Scientist: What is the target?

Colleague: It is FabZ from Bdellovibrionales, the 3-hydroxyacyl-[acyl-carrier-protein] dehydratase of bacterial fatty acid synthesis. All the structures and binding effects we discuss are inferred by computation, not observed.

Scientist: The target sequence is MEKVLTNKEVQEILPHRYPFLLVDCVLELKDSEQPDSKVGRSAVVIKNVTANEPFFQGHFPGFPIMPGVLLVEAMAQAAALAYYRDGEPKLNFMIAGVEKAKFRRPVTPGDQLEMHARILKDRKNMIQAECFVRVAGKVTTEATILAAISAREGEGSF

The starting design, an 84-residue minibinder, is GKKVEIKESKDGKYKFVIESGILYNEEKELWYGYVSLKAYDAKTGELLMDSLMEAELEDKPVVEEMVKEFYPLMMRLVKMMEER

This is the structural model for those sequences.
Amino acid sequence: MEKVLTNKEVQEILPHRYPFLLVDCVLELKDSEQPDSKVGRSAVVIKNVTANEPFFQGHFPGFPIMPGVLLVEAMAQAAALAYYRDGEPKLNFMIAGVEKAKFRRPVTPGDQLEMHARILKDRKNMIQAECFVRVAGKVTTEATILAAISAREGEGSF
Amino acid sequence: GKKVEIKESKDGKYKFVIESGILYNEEKELWYGYVSLKAYDAKTGELLMDSLMEAELEDKPVVEEMVKEFYPLMMRLVKMMEER
């Protein structure tokens, strides 16, 4: 599959770094069908879940399952990539709400997460994104995420 | 089991109802776990936030741990709302 954004390019958009960067690359970006609107922007985003992930140390010894809250965080990073376009001001995204999240299948080492995010609402300081994760053609996780957005004052989020 | 926790913000603006539970769905043969957060305007009773995190999986211990993970995230939302 051809990448629309490499990992290097993802890191130019997102401030997250190891071990909190939960995106490997982007396979697809779609613009809004409505001019002058970010509503409807979407992305298809990849993370490969490996045996070497740091969160498997404690979750759980001998029984590796990707934490549900990290799946929500990964989908939020995907939503940020769905929202941002080159030439726009860099932004910080922070989860401000989870209206609904559902975990249908555990995520384990060897899984490739195909993360889908679509912008549903775009307000001055808030967005709502509909997200889901697919592994081997099956949905493992869904979430509707509210994210607060703010200006980023440089590289990194401090 | 089902647990219900009711909290009010210190300034009296908000009432929070947090509900969590773990149930067995006999029809699907799956364990279901959830944490629900509802936030209300304390004066008017208006529902201001309705948040739900849920898991439906074969392994009870996995569902139990996911519910434990959901709870701190819900409490973070409570704190963010109290700071408004």

Where is the site?

Colleague: It runs along the target's strand residues M94 to F103, taking in helix residues G68, V69 and V72 and loops around H59 to P67 and R104 to P106. The binder's fourth strand pairs with the target's strand, and its helix lies alongside.

Scientist: I'll name mutations by binder position. E54 makes backbone hydrogen bonds with target A101 and F103 and rests against K102. Is binding impaired by E54K?

Colleague: Yes, the prediction is that it's severely impaired, with no reliable docking. A positive charge near target K100 and K102 probably meets repulsion.

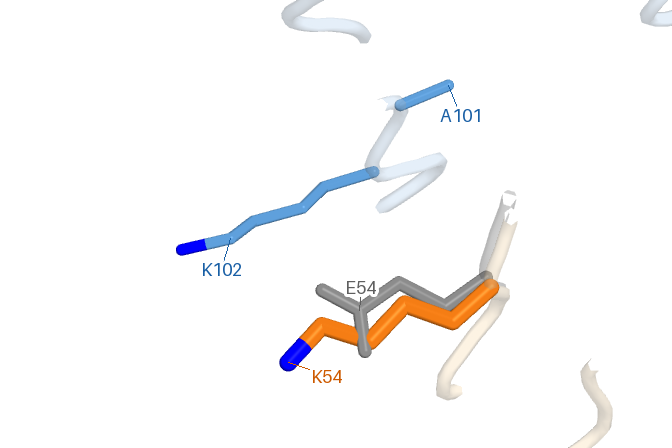
E54K beside target A101 and K102, with the old side chain gray, the new one orange and target residues blue. Here and below, any dashes link polar atoms that lie close in one sampled model; some don't hold up in repeat predictions, and the text doesn't count them.

Scientist: Back on the starting design, M53 lies against target A101 and F103, E54 pairs with the strand, D59 grazes F63, and M66 touches F103. Tell me if M53N, E54Y, D59L and M66A together compromise binding.

Colleague: Yes, predicted binding is badly compromised, and the binder's placement is uncertain. Losing nonpolar cover for target F103 may matter, as may losing the acid at 54.

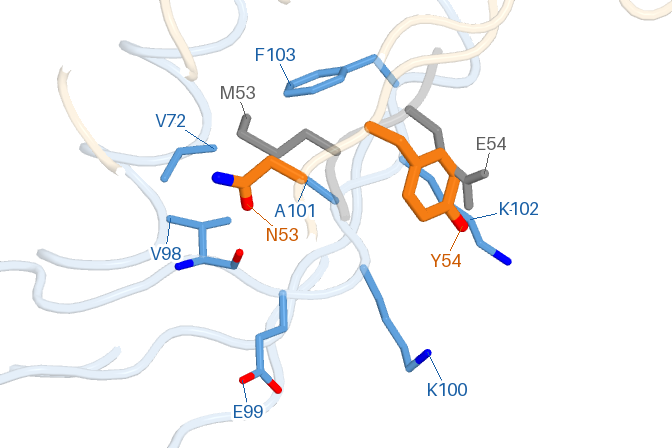
E54Y and M53N with target V72 and V98 to F103.

Scientist: Binder D50 and R76 only brush target E99 and I95, respectively, while V62 meets F63 and I65, and F70 meets F103. Does the D50G, V62I, F70W, R76A variant still hold onto the target as well as before?

Colleague: No, it's predicted to hold on far less well, without a dependable binding mode. Larger side chains might crowd the interface, or glycine might loosen the strand.

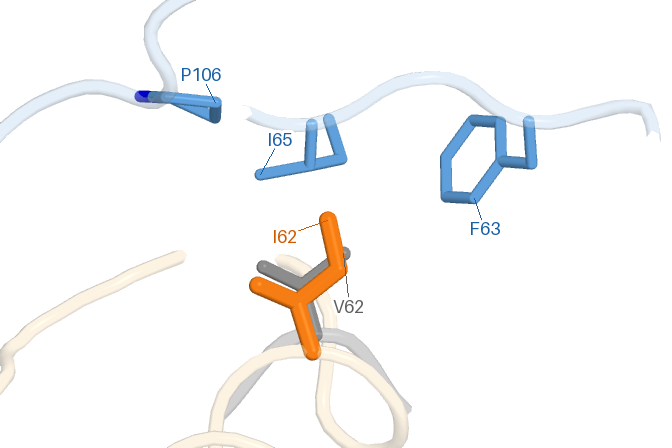
V62I with target F63, I65 and P106.

Scientist: L52 hydrogen-bonds through its backbone to target E99 and A101, L57 leans on R105, F70 on F103, and R76 skims I95. Is combining L52G, L57A, F70R and R76E harmful or helpful to the complex?

Colleague: Very harmful, by the prediction, and no trustworthy complex emerges. Glycine favors strands poorly and arginine is an awkward replacement in a nonpolar contact, but no single mutation can be blamed.

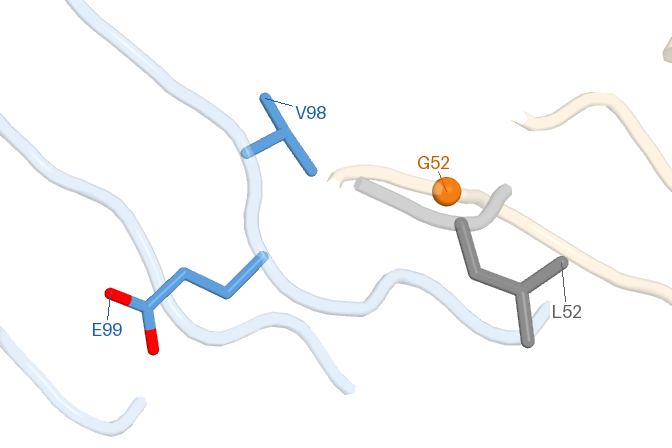
L52G, overlaid on the earlier design's pose, with target V98 and E99.

Scientist: S51 hydrogen-bonds to the backbone of target V98, L57 touches R105, V62 touches F63 and I65, and M80 touches A96. Is binding impaired by S51D, L57T, V62I and M80H?

Colleague: Yes, modelled binding is impaired, though less drastically, and the docking is again uncertain. Aspartate normally cannot donate a hydrogen bond as serine does, which is one possible cause.

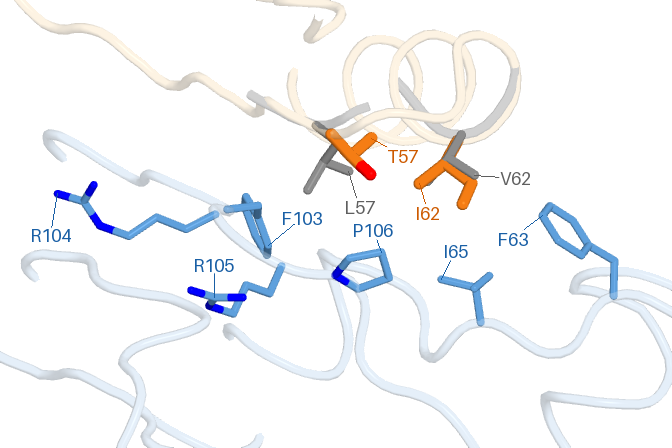
V62I and L57T with target F63, I65 and F103 to P106.

Scientist: E54 pairs with the target strand, E65 rests on F60, and F70 on F103. E69 hydrogen-bonds to target H59 and the G68 backbone while touching P67 and V69. Tell me if E54N, E65Q, E69M and F70Y compromise binding.

Colleague: Yes, heavily, as computed, leaving no credible placement. Methionine cannot reproduce E69's hydrogen bonds, and the acid at 54 goes too, so either might contribute.

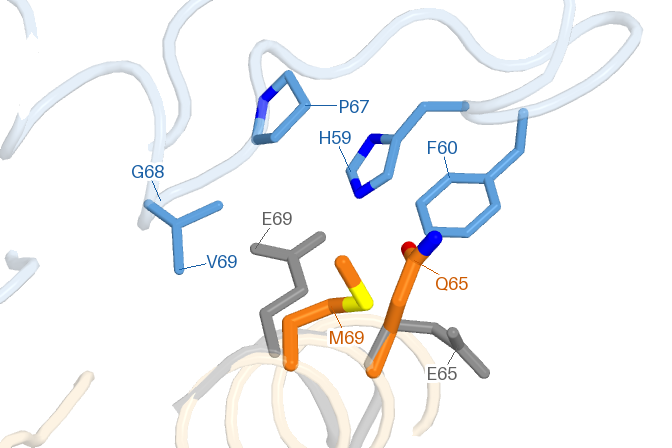
E69M and E65Q, overlaid on the earlier design's pose, with target H59, F60 and P67 to V69.

Scientist: L73, in the binder's helix, hardly reaches target V98. Does the L73F variant hold on as well as before?

Colleague: Yes, and it's predicted to hold on far better. F73 nestles against target V69 and V98, so the ring probably fills a hydrophobic space that leucine leaves open. Binder L52 also gains contact with K100, while M53 loses A101. This becomes the working design.

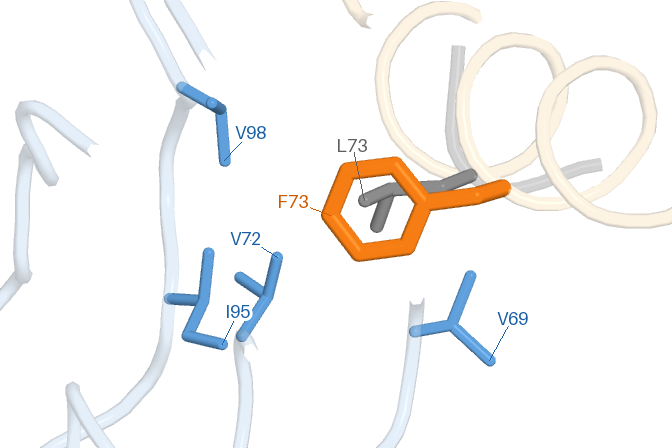
L73F with target V69, V72, I95 and V98.

Scientist: In that design, S51 still hydrogen-bonds to the target's V98 backbone. Is S51N harmful or helpful?

Colleague: Neither; it's predicted to be roughly neutral. Asparagine keeps the bond, which probably explains the tolerance. It also packs against V98, and binder L52 gains a backbone bond there, without clear benefit. The working design keeps serine.

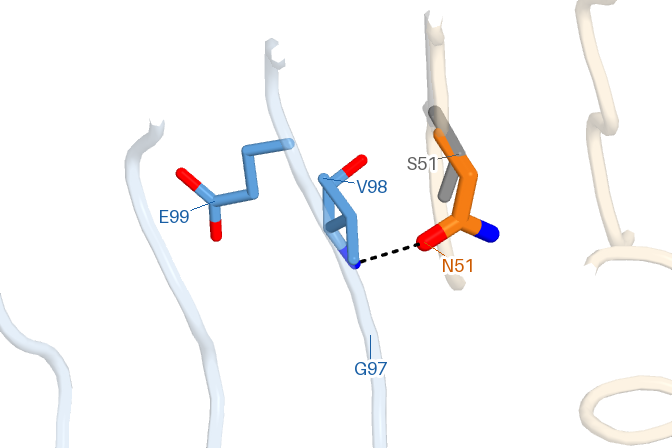
S51N with target G97, V98 and E99.

Scientist: E27 has no lasting target contact, E65 touches F60, F73 touches V69 and V98, and L77 touches G97. Is binding impaired by E27K, E65F, F73M and L77Y?

Colleague: Yes, greatly, in the prediction. F65 adds target H59 and Y77 spreads across I95 to V98, but M73 trades V98 for V72, and binder M53 leaves F103. Extra contacts apparently don't compensate, perhaps because the ring at 73 is gone.

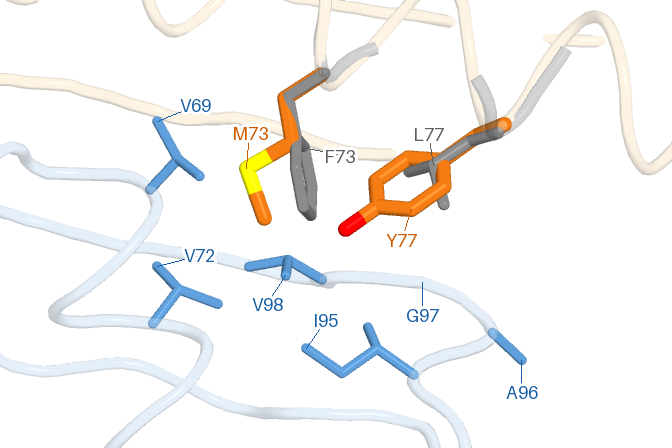
L77Y and F73M with target V69, V72 and I95 to V98.

Scientist: D50 grazes target V98 and E99, and L57 lies on R104 and R105. Besides their backbone bonds, L52 touches K100 and E54 now forms a salt bridge with it. Tell me if D50K, L52A, E54Q and L57I compromise binding.

Colleague: Yes, expected binding falls sharply. The backbone pairing survives and I57 shifts to target F103, R104 and P106. But A52 loses its K100 contact, Q54 has no salt bridge, and binder E56 loses its bridge to K102. That suggests pairing alone is insufficient and charge matters here.

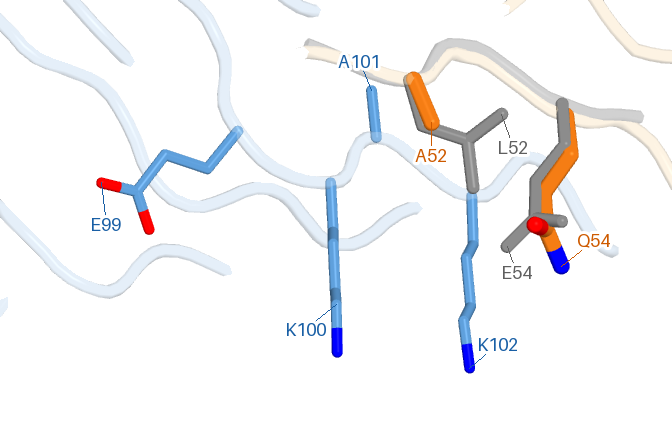
E54Q and L52A with target E99 to K102.

Scientist: Take S51 again, with its bond to the target's V98 backbone. Does the S51L variant hold on as well as before?

Colleague: No, its predicted hold is far weaker, with no convincing docking. Unlike serine and asparagine, leucine has no side-chain hydrogen-bond donor, which this spot seems to need.

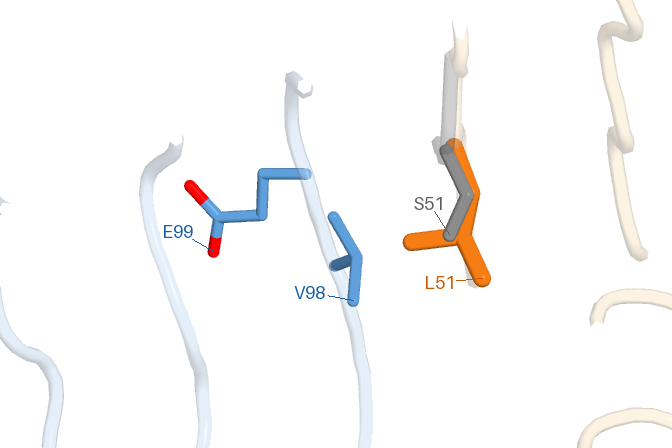
S51L with target V98 and E99.

Scientist: S51 bonds to target V98, L57 meets R104 and R105, F73 meets V69 and V98, and L77 meets G97. Is combining S51N, L57F, F73M and L77Y harmful or helpful?

Colleague: The modelling says very harmful. N51 keeps the bond and F57 spans target F103 to P106, but M73 again loses V98, M53 leaves F103, and E54 loses its salt bridge. F73M and L77Y recur from an earlier poor variant, making them suspects, though neither appears alone.

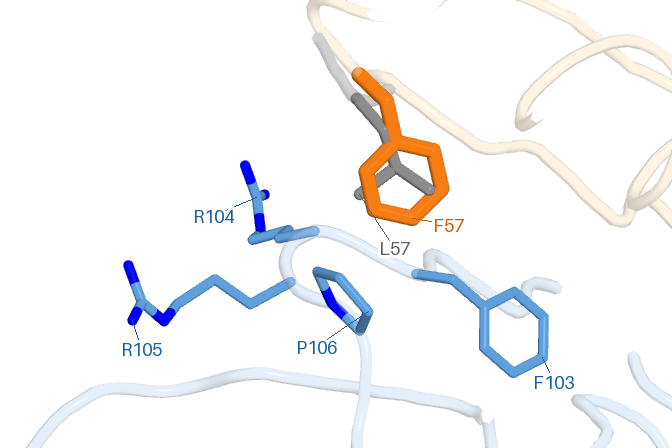
L57F with target F103 to P106.

Scientist: D50 skims target V98 and E99, L52 pairs with the strand and touches K100, M53 touches F103, and V62 touches F63 and I65. Is binding impaired by D50V, L52W, M53Y and V62K?

Colleague: Yes, it's predicted to be severely impaired, and the binder has no settled position. Bulky rings may disrupt the strand pairing, and lysine is a poor match for the nonpolar F63 and I65.

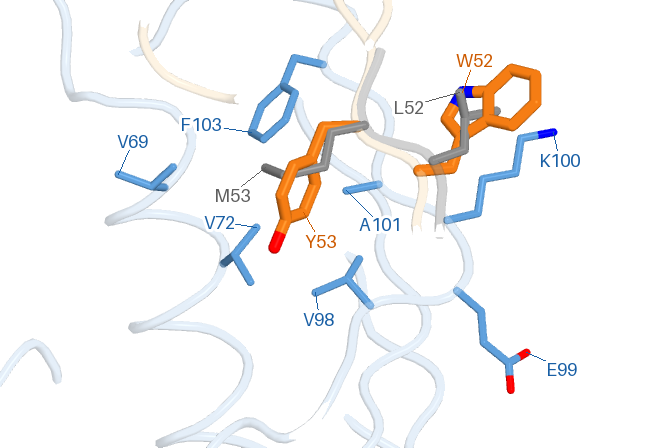
L52W and M53Y, overlaid on the earlier design's pose, with target V69, V72, V98 to A101 and F103.

Scientist: R84, at the binder's end, makes no consistent target contact. Tell me if R84Q compromises binding.

Colleague: No, predicted binding is intact, at about the same level. Q84 stays clear of the target too, which likely explains it. The working design keeps arginine.

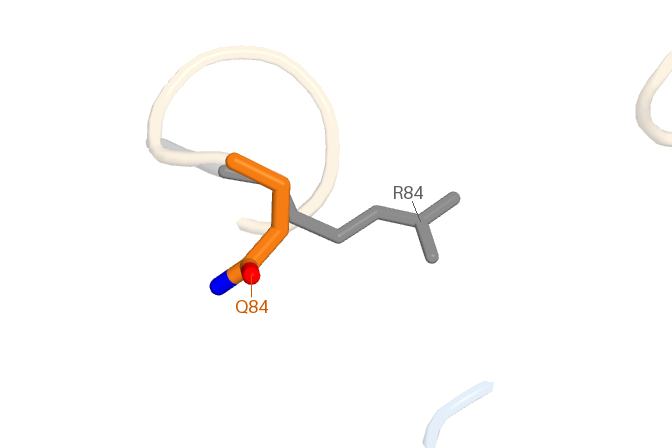
R84Q, with no target residue near enough to draw.

Scientist: G21 and M81 have no stable target contacts, S51 bonds to V98, and D59 brushes F63. Does the G21D, S51N, D59N, M81F variant hold on as well as before?

Colleague: Yes, and even better, according to the prediction. N51 bonds to and packs against target V98, L52 switches a backbone bond from E99 to V98, and F73 and L77 reach I95. D21 and F81 remain off the interface, and N59 still only brushes F63. S51N alone is neutral, so the contacts don't establish what causes the gain. All four mutations enter the working design.

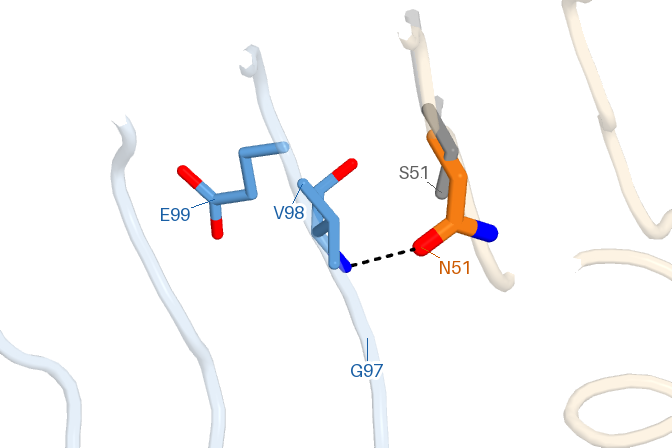
S51N with target G97, V98 and E99.

Scientist: Now M49 grazes target A96, L52 pairs with V98 and A101 and touches K100, M66 lies on F103, and F73 on V69, I95 and V98. Is combining M49Q, L52I, M66E and F73P harmful or helpful?

Colleague: Very harmful, as modelled. Q49 hydrogen-bonds to target E99, E66 to the G68 backbone, and I52 pairs with K100 and A101. But P73 retains only V98, and positions 53 and 66 both leave F103. Lost hydrophobic packing is a likely cause, and proline may distort the helix.

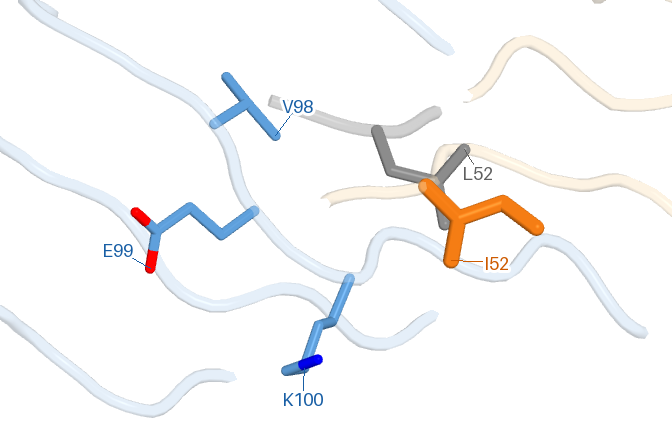
L52I with target V98, E99 and K100.

Scientist: Binder F70 sits against target F103. Is binding impaired by F70V?

Colleague: Yes, predicted binding is impaired. V70 loses F103 and merely brushes target V69. Binder A55 picks up F103, but E56 loses its salt bridge to K102 and E69 its bond to H59. Valine seems too short, and since tryptophan, tyrosine and arginine also appear only in poorer variants, phenylalanine may be the closest fit. The working design keeps F70.

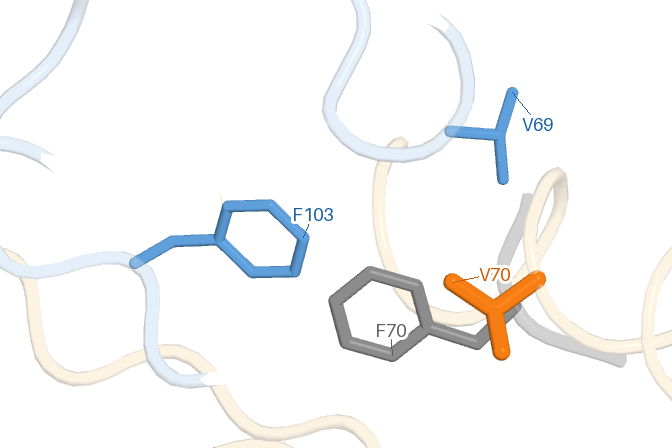
F70V with target V69 and F103.

Scientist: Which design is best overall?

Colleague: The one carrying G21D, S51N, D59N, L73F and M81F. It's predicted to bind far better than the starting design, with a confidently modelled interface.

Its sequence is GKKVEIKESKDGKYKFVIESDILYNEEKELWYGYVSLKAYDAKTGELLMDNLMEAELENKPVVEEMVKEFYPFMMRLVKMFEER

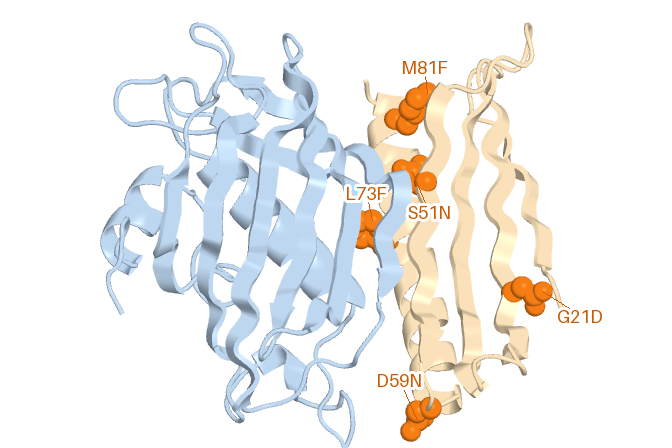
The final complex, with the target pale blue, the binder pale orange and side chains that differ from the start as orange spheres.

Scientist: So what does this target want from a binder?

Colleague: The predictions favor a strand that pairs with target V98, A101 and F103 through binder positions 52, 54 and 56. They favor a hydrogen-bond donor, serine or asparagine, at 51, and glutamates at 54 and 56 facing target K100 and K102.

On the helix, they favor phenylalanine at 73 against target V69, I95 and V98, and at 70 against F103, which binder M53 and M66 also cover. Binder V62, L77 and M80 add nonpolar packing and E69 bonds to target H59 and G68, though their individual worth is untested.

The predictions disfavor lysine at 54, leucine at 51 and valine at 70. Less certainly, because these come in combinations, they argue against glycine in the pairing strand, proline in the helix, and giving up the ring at 73 for broader contact elsewhere.